# Shaping a minibinder for N-acetylglucosamine-6-phosphate deacetylase

The target is N-acetylglucosamine-6-phosphate deacetylase, an enzyme of amino sugar metabolism.

Target sequence: MQTAFHNAQIITNGETITGKAVLIANGKIAAILPDTDIPANAKRIDLNNAYLAPGLIDLQVYGSGGQLFSGAPSIEALHQMETDFLKQGTTGFLATAATNTNEVIERGILAGKAYAKQAIGNFLGLHIEGPYFNPKRKGAHPEEFIRKAALAEVKRWIEMGEGVIKMITLAPELQDEEVIDYLHSQGVIVSAGHTDASYEQASAFFDGRIKAATHLFNAMPQMHHRAPGIIPAIFEKQPYTSIVADGIHVSYPMIAMAKRQLGDKLFLITDAVTETNEGTHQHRLNGDHYVMNGTISGSALTMLKAIKNCVDKANISLPDAVNMASLYPARLAGLKDKGKIEAGYIADLLVFNNNFEVQHVVLNGELTSPR

The 65-residue binder starts as: NNFAGMGAAMQFYFVLKSLYAKGELDEEEYKEFYDKFEDIADDPDATDEDYYELNRELVRHLASK

A model of the two together, with the target as the first chain:
């Protein structure tokens, strides 16, 4: 059966298109066509002039609904995250393990491998954030578990995961070259974060093997005009760079500046956590964000809220903010058929109204609207 | 409560029980999915993929509420 979404403001690839319909068939976008060309046998869904966008992609998120994957990994946590994030319009996410003992991280890898077999399709795999950090930039991560990467440990994780590990954040200035080479050779996205790197060190390690930087400004040296640190190297070398757009992790003037510097290399993550009764990562809600041991430790964002903040408060156009949460993270993740509304792309779609409220979510062509 | 090393049937069962205990499913919803789980468990031709598809159905159900 074919479905046609019509009467919408279609957001794709930095543009807004009106007066056309999006036809989906067989899990894919079949066409973008005038309303008069909609096949007679297609089911028509009138979107009442709402926005129709690519489904959102969150490459760094730790938990949802009282289930914190990062500190207490389980299949139950992944199920909860998949369910909740789909309702929020996220059609792709990396569940993120955080700095911990090897036992806890391996438990997360096994849970991710097992859950990938049964996921509905928005669970993309795992992001491992730490434990291979610079202790000077630990943020909320427990210092007792921070360590230099051993090649044997990294090989064991990658082999155990059988492809479920998609991304790792580490402090490159403290790791042996052979670890970075190994991760790159395995197709794992290496991201620089929780790093005390100088401008010179960062300029050197952004050489194609390290393709990303994690949560710009946070857990990085402050920019100084005589000792610039990693941030100006990021602006120069243009890795894909994530940012937490809540006005708390990063002020809105700095988000706007980062957007001007990085263009289509700046992408959104939620960095979102949840409270839980289990594990070592005990985040506590403090108004509109989370803290752990007196340090900002995660957000209360959704991806759509992060988009709204960019539009309302950082002078970023809606089509570009949607790209920051869809096309740009899809490019980093190598997802060549996600992040646009274009013929041949996977039908991962989000419908939201002018109040930034989710109306419909489509995952692999399947509508998940309220019954 | 890490069940990643268990077979597909037990993985689904414990996810379902967890959701019910948390109040994410009411009694009628729990019974509906439990009955489907038992139908798979009683089917000599069933495979792990049948449980995986039931999990996907459960996610779709919860996401549509």
């Amino acid at each position: 059966m074919q479905t046609a979404f019509h009467n919408a403001q279609i957001i794709t690839n930095g543009e807004t298109i009106t007066g056309k319909a999006v036809l989906i068939a067989n899990g894919k976008i079949a066409a973008i066509l005038p309303d008069t060309d909609i096949p007679a046998n297609a089911k028509r869904i009138d979107l009442n002039n709402a926005y129709l966008a690519p489904g959102l992609i969150d490459l760094q998120v730790y938990g949802s609904g009282g289930q914190l994957f990062s500190g207490a990994p389980s299949i139950e946590a992944l199920h909860q995250m998949e369910t909740d994030f789909l309702k929020q319009g996220t059609t792709g996410f990396l569940a993120t393990a955080a700095t911990n003992t090897n036992e806890v991280i391996e438990r997360g890898i096994l849970a991710g491998k097992a859950y990938a077999k049964q996921a509905i399709g928005n669970f993309l795999g795992l992001h491992i954030e730490g434990p291979y950090f610079n202790p000077k930039r630990k943020g909320a991560h427990p210092e007792e578990f921070i360590r230099k990467a051993a090649l044997a440990e990294v090989k064991r994780w990658i082999e155990m995961g059988e492809g479920v590990i998609k991304m790792i954040t580490l402090a490159p200035e403290l790791q042996d070259e052979e670890v970075i080479d190994y991760l790159h050779s395995q197709g794992v996205i290496v991201s620089a974060g929780h790093t005390d790197a100088s401008y010179e060190q960062a300029s050197a390690f952004f050489d194609g093997r390290i393709k990303a930087a994690t949560h710009l400004f946070n857990a990085m040296p402050q920019m100084h005009h005589r000792a610039p640190g990693i941030i100006p190297a990021i602006f120069e070398k243009q890795p894909y760079t994530s940012i937490v757009a809540d006005g708390i992790h990063v002020s809105y003037p700095m988000i706007a500046m980062a957007k001007r510097q990085l263009g289509d290399k700046l992408f959104l993550i939620t960095d979102a956590v949840t409270e839980t009764n289990e594990g070592t990562h005990q985040h506590r809600l403090n108004g509109d964000h989370y803290v752990m041991n007196g340090t900002i430790s995660g957000s209360a964002l959704t991806m759509l809220k992060a988009i709204k903040n960019c539009v309302d408060k950082a002078n970023i156009s809606l089509p570009d903010a949607v790209n920051m949460a869809s096309l740009y993270p899809a490019r980093l993740a190598g997802l060549k058929d996600k992040g646009k509304i274009e013929a041949g792309y996977i039908a991962d779609l989000l419908v939201f109204n002018n109040n930034f409220e989710v109306q419909h979510v489509v995952l692999n062509g399947e509508l998940t609207s309220p019954r | 409560n890490n069940f990643a090393g268990m077979g597909a049937a037990m993985q689904f069962y414990f996810v379902l029980k967890s959701l019910y205990a948390k109040g994410e499913l009411d009694e009628e919803e729990y019974k509906e999915f439990y009955d489907k789980f038992e139908d798979i468990a009683d089917d000599p031709d069933a495979t792990d993929e049948d449980y995986y598809e039931l999990n996907r159905e459960l996610v779709r159900h919860l996401a549509s509420k």

The site centres on two target helices, one running through Glu76, His79 and Thr83, the other carrying Tyr115 and Gln118 into a loop at Ile120. The binder meets them with its first and third helices. All structures here are computed, and each change in binding reflects a model's assessment of the interface, not a measurement.

## Trial 1: F3M and L62Y

The binder's Phe3 has no steady target contact, while Leu62, on helix 3, packs against the target's Thr83. With both swaps, predicted binding is sharply reduced, and the model cannot place the binder reliably. Tyrosine may be too bulky beside Thr83, though the paired swaps leave that unproven.

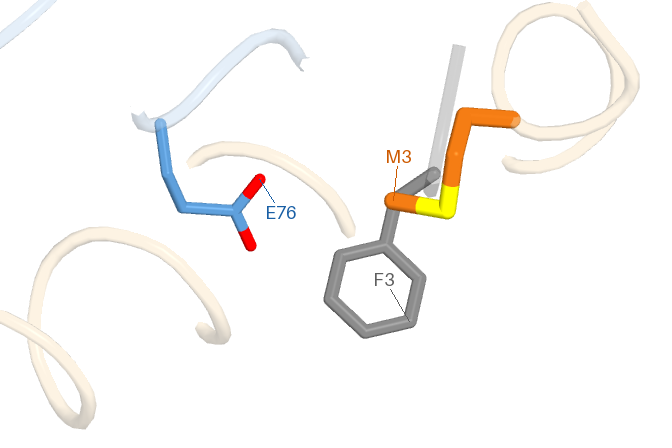
F3M near target Glu76, overlaid on the earlier pose, with old side chains gray, new ones orange and target residues blue in all close-ups. In every panel, a dashed line is a polar contact in that particular model; the text counts only contacts that most of the models share.

## Trial 2: V15F and V59I

Both binder valines sit in the interface, Val15 against the target's Glu76 and His79, and Val59 against its Ile120. Predicted affinity falls, and no dependable pose emerges. Each swap adds volume, so crowding at either position is plausible.

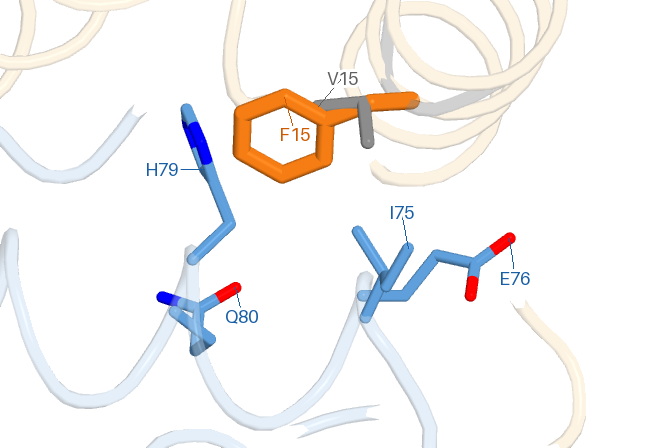
V15F overlaid on the earlier pose, with target Ile75, Glu76, His79 and Gln80.

## Trial 3: Y52L and V59L

Binder Tyr52 lies against the target's Lys117 and Gln118, and Val59 touches its Ile120. Making both leucine reduces predicted binding and leaves the docking uncertain. The cause could be the lost aromatic face or, again, a larger residue at 59.

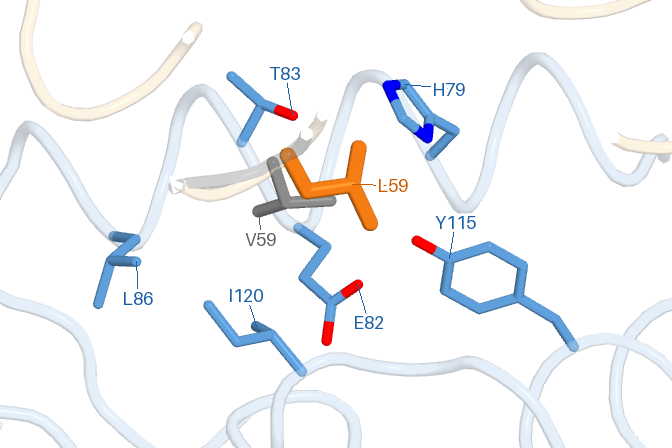
V59L overlaid on the earlier pose, among target His79, Glu82, Thr83, Leu86, Tyr115 and Ile120.

## Trial 4: N1T and R56M

The binder's Asn1 has no lasting contact. Its Arg56 hydrogen-bonds to the target backbone at Lys117 and Ala119 and packs along Gln118, Ala119 and Ile120. Predicted affinity falls, with no trustworthy placement. Methionine keeps a long side chain but cannot donate those hydrogen bonds, making it the likelier culprit.

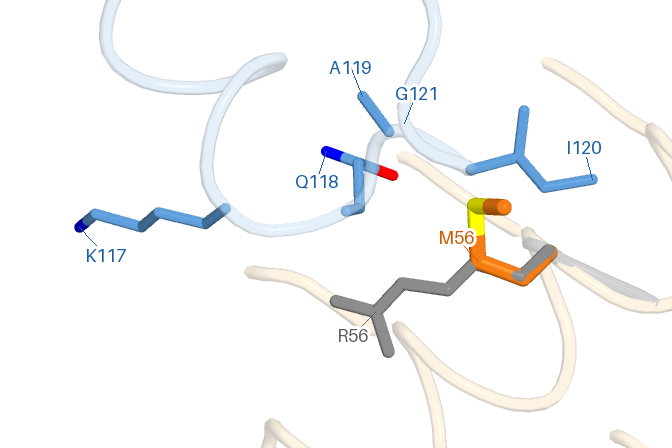
R56M overlaid on the earlier pose, beside target Lys117 through Gly121.

## Trial 5: L19V

Binder Leu19, on helix 1, packs against the target's His79. Shortening it to valine greatly improves predicted binding, and this variant becomes the current lead. Val19 only grazes His79, while binder Glu24 gains a hydrogen bond to target Gln80. Perhaps the smaller side chain lets the helices settle together more comfortably.

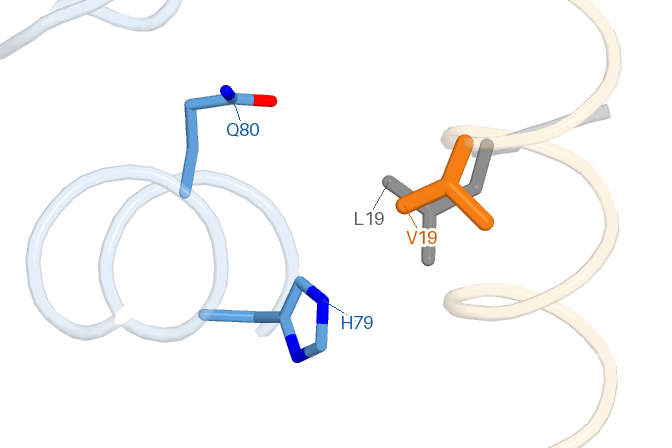
L19V with target His79 and Gln80.

## Trial 6: Y52T and S64E

In the current lead, Tyr52 rests on the target's Lys117 and Gln118, and Ser64 brushes its Ser369 and Arg371. Predicted affinity falls steeply, and the binder's position becomes unclear. Threonine probably cannot cover the surface that tyrosine does, although the new glutamate may also contribute.

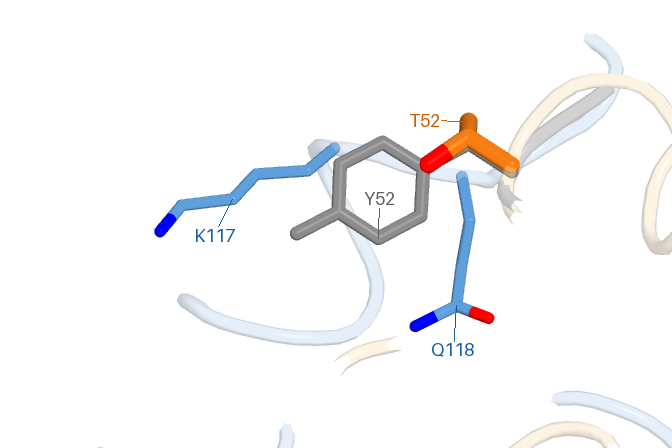
Y52T overlaid on the earlier pose, with target Lys117 and Gln118.

## Trial 7: S18G

Binder Ser18 packs on the target's Glu76 from helix 1. Glycine here greatly reduces predicted binding, leaving no convincing pose. This swap stands alone, so the loss belongs to it. Glycine removes the contacting side chain and tends to loosen helices, and either effect could explain the result.

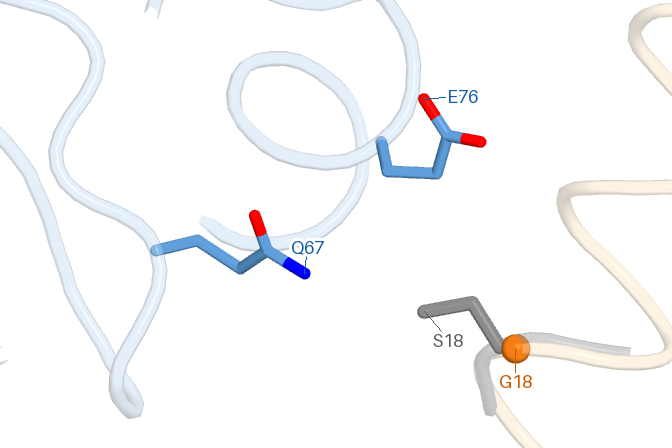
S18G overlaid on the earlier pose, near target Gln67 and Glu76.

## Trial 8: Q11Y

The binder's Gln11 hydrogen-bonds to the target's Gln118. With tyrosine in its place, predicted affinity drops sharply and the model finds no secure arrangement. A flexible amide can both donate and accept hydrogen bonds, and a rigid ring probably cannot reproduce its geometry in this space.

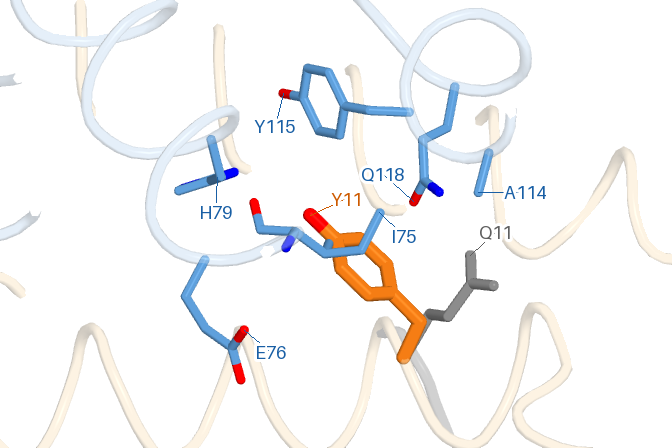
Q11Y overlaid on the earlier pose, among target Ile75, Glu76, His79, Ala114, Tyr115 and Gln118.

## Trial 9: Y52R and R56G

Binder Tyr52 and Arg56 together cover the target from Lys117 to Ile120. Predicted binding is heavily reduced, and the docking is unresolved. Arginine one turn earlier evidently does not compensate, perhaps because it sits poorly for the backbone hydrogen bonds and brings positive charge toward target Lys117.

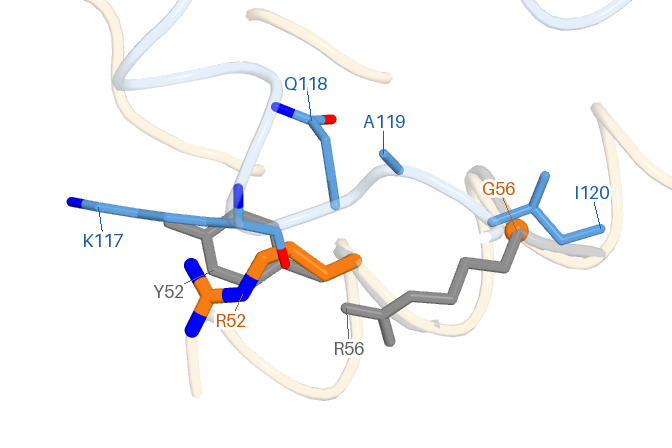
R56G and Y52R overlaid on the earlier pose, with target Lys117 through Ile120.

## Trial 10: N2E and Y52E

The binder's Asn2 makes no steady contact, whereas Tyr52 packs on target Lys117 and Gln118. Two glutamates bring a large fall in predicted affinity. The binder adopts a different pose, with Glu2 against target Leu68 and Glu52 just reaching target Asn286. A possible charge pair with Lys117 seems no substitute for the ring.

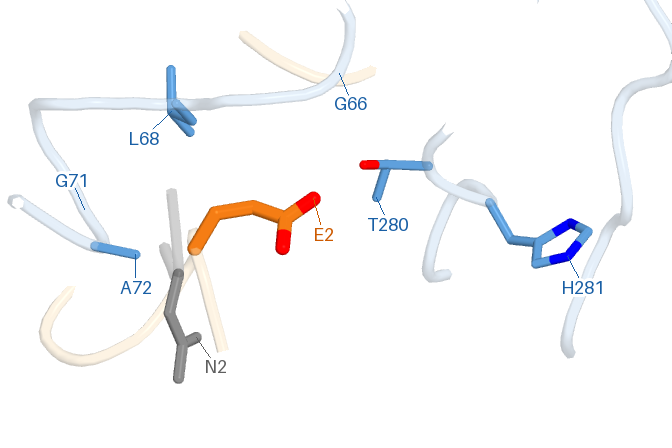
N2E with the old binder laid onto the new pose, near target Gly66, Leu68, Gly71, Ala72, Thr280 and His281.

## Trial 11: N1Y and N55Y

Binder Asn1 has no regular partner. Asn55, by contrast, hydrogen-bonds to the target's His79, Tyr115 and Gln118 backbone, and also packs on Gln118. Predicted binding is much reduced, with no reliable pose. The small amide bridges both target helices, a network that tyrosine would probably disrupt.

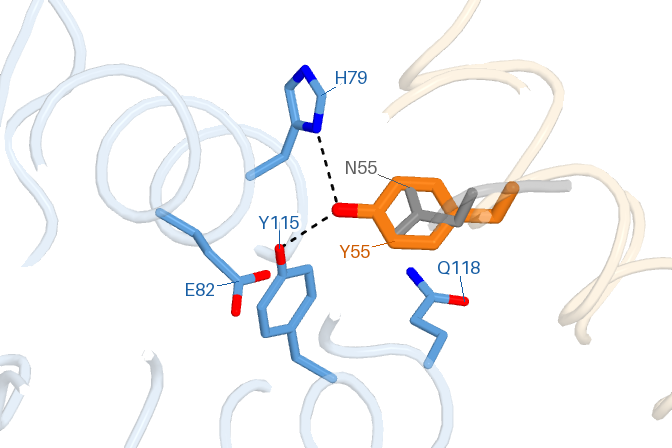
N55Y with target His79, Glu82, Tyr115 and Gln118.

## Trial 12: N2Q and R56H

The binder's Asn2 lacks a stable contact, while Arg56 holds the target backbone at Lys117 and Ala119. Predicted affinity falls a long way, and the pose shifts. Gln2 now hydrogen-bonds to the target at Gly66, Leu68 and Glu278, while His56 merely skims its His283 and Asp288. Histidine likely lacks the reach to maintain the original anchor, and the new contacts do not make up the loss.

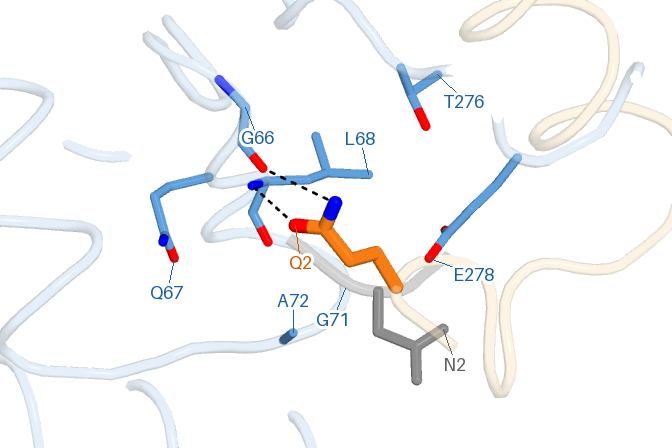
N2Q with the old binder laid onto the new pose, near target Gly66, Gln67, Leu68, Gly71, Ala72, Thr276 and Glu278.

## Trial 13: N1G and S64A

Binder Asn1 has no persistent contact, and Ser64 lightly touches the target's Ser369 and Arg371. Predicted binding is improved, so both swaps join L19V in the current lead. Gly1 remains unengaged, but Ala64 forms a backbone-to-backbone hydrogen bond with target Arg371. Binder Gln11 also gains packing on target Ile75, and Val15 regains it on target Glu76. Alanine may steady the end of helix 3, though neither swap is tested alone.

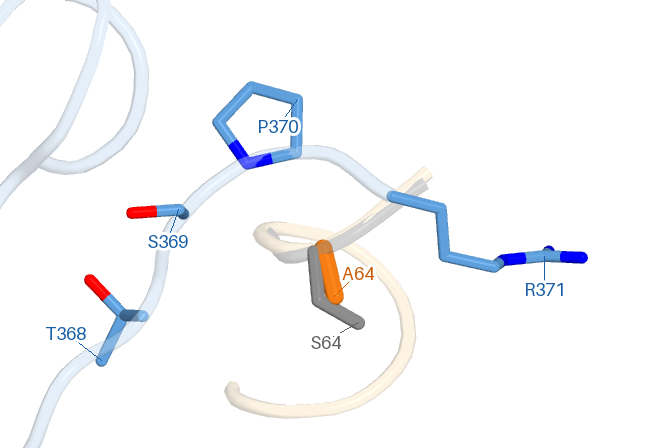
S64A beside target Thr368, Ser369, Pro370 and Arg371.

## Trial 14: F14Y and V15Y

On binder helix 1, Phe14 makes only glancing contact with the target's Glu76, while Val15 packs on Glu76 and His79. Two tyrosines sharply reduce predicted binding, and no clear pose survives. As in trial 2, an aromatic ring at 15 accompanies a loss, suggesting limited room there.

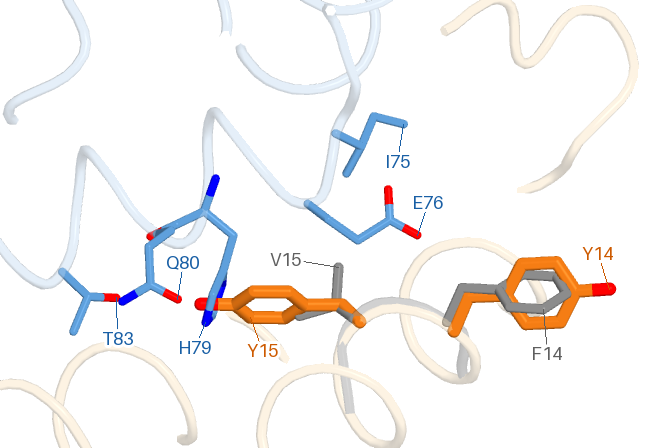
V15Y and F14Y overlaid on the earlier pose, with target Ile75, Glu76, His79, Gln80 and Thr83.

## Trial 15: F14D and E24S

Binder Phe14 grazes the target's Glu76, and Glu24, in a loop, hydrogen-bonds to its Gln80. Predicted affinity rises, and both swaps are kept. Asp14 sits close to the like charge of target Glu76, Ser24 has no steady contact, and binder Lys65 gains a backbone hydrogen bond with target Arg371. The contacts at the swapped positions do not explain the gain.

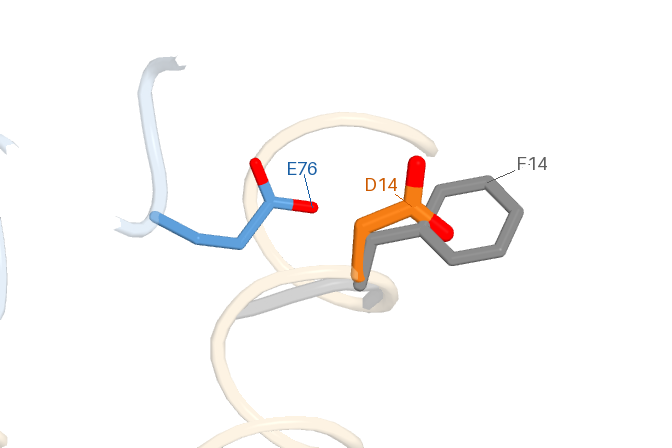
F14D beside target Glu76.

## What this target wants

The best design carries N1G, F14D, L19V, E24S and S64A. Its predicted binding is greatly improved over the start, and its interface is modelled with confidence.

Final sequence: GNFAGMGAAMQFYDVLKSVYAKGSLDEEEYKEFYDKFEDIADDPDATDEDYYELNRELVRHLAAK

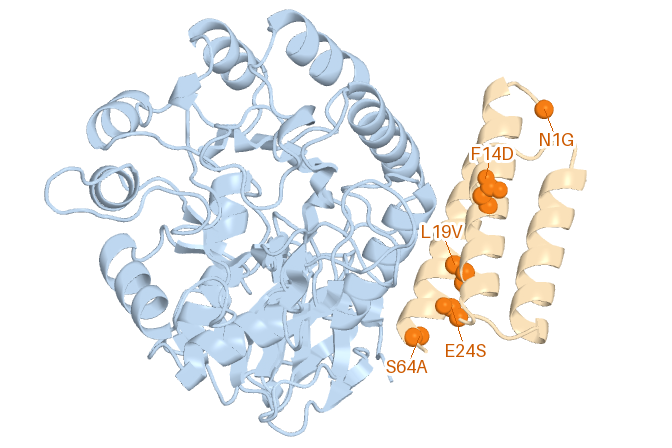
The final complex, with the target pale blue, the binder pale orange and side chains that differ from the start as orange spheres.

On binder helix 3, the predictions favor a small amide at 55 to link the target's His79, Tyr115 and Gln118, and arginine at 56 to reach the target backbone. They also favor tyrosine at 52, lying over target Lys117 and Gln118. Binder Leu58, Val59, Leu62 and Ala63 supply aliphatic packing across target His79, Thr83, Leu86 and Ile120. Every replacement tried on this helix at 52, 55, 56, 59 or 62 came with a second swap, so these preferences are inferred. Nearer the tail, binder Arg60 forms a salt bridge with target Glu366, and the Lys65 backbone pairs with target Arg371.

On helix 1, single swaps give firmer evidence: the predictions prefer glutamine to tyrosine at 11, serine to glycine at 18, and valine to leucine at 19. In the final model, binder Ser18 hydrogen-bonds to target Gln67, Lys22 to the target's Gly65 backbone, and the compact Val15 packs on target Glu76 and His79.

The predictions argue against new aromatic bulk at 11, 15, 55 or 62, larger residues at 59, glycine at 18, and giving up Tyr52 or Arg56. Overall, they favor keeping the central hydrogen bonds, with modest side chains facing the target's His79 helix.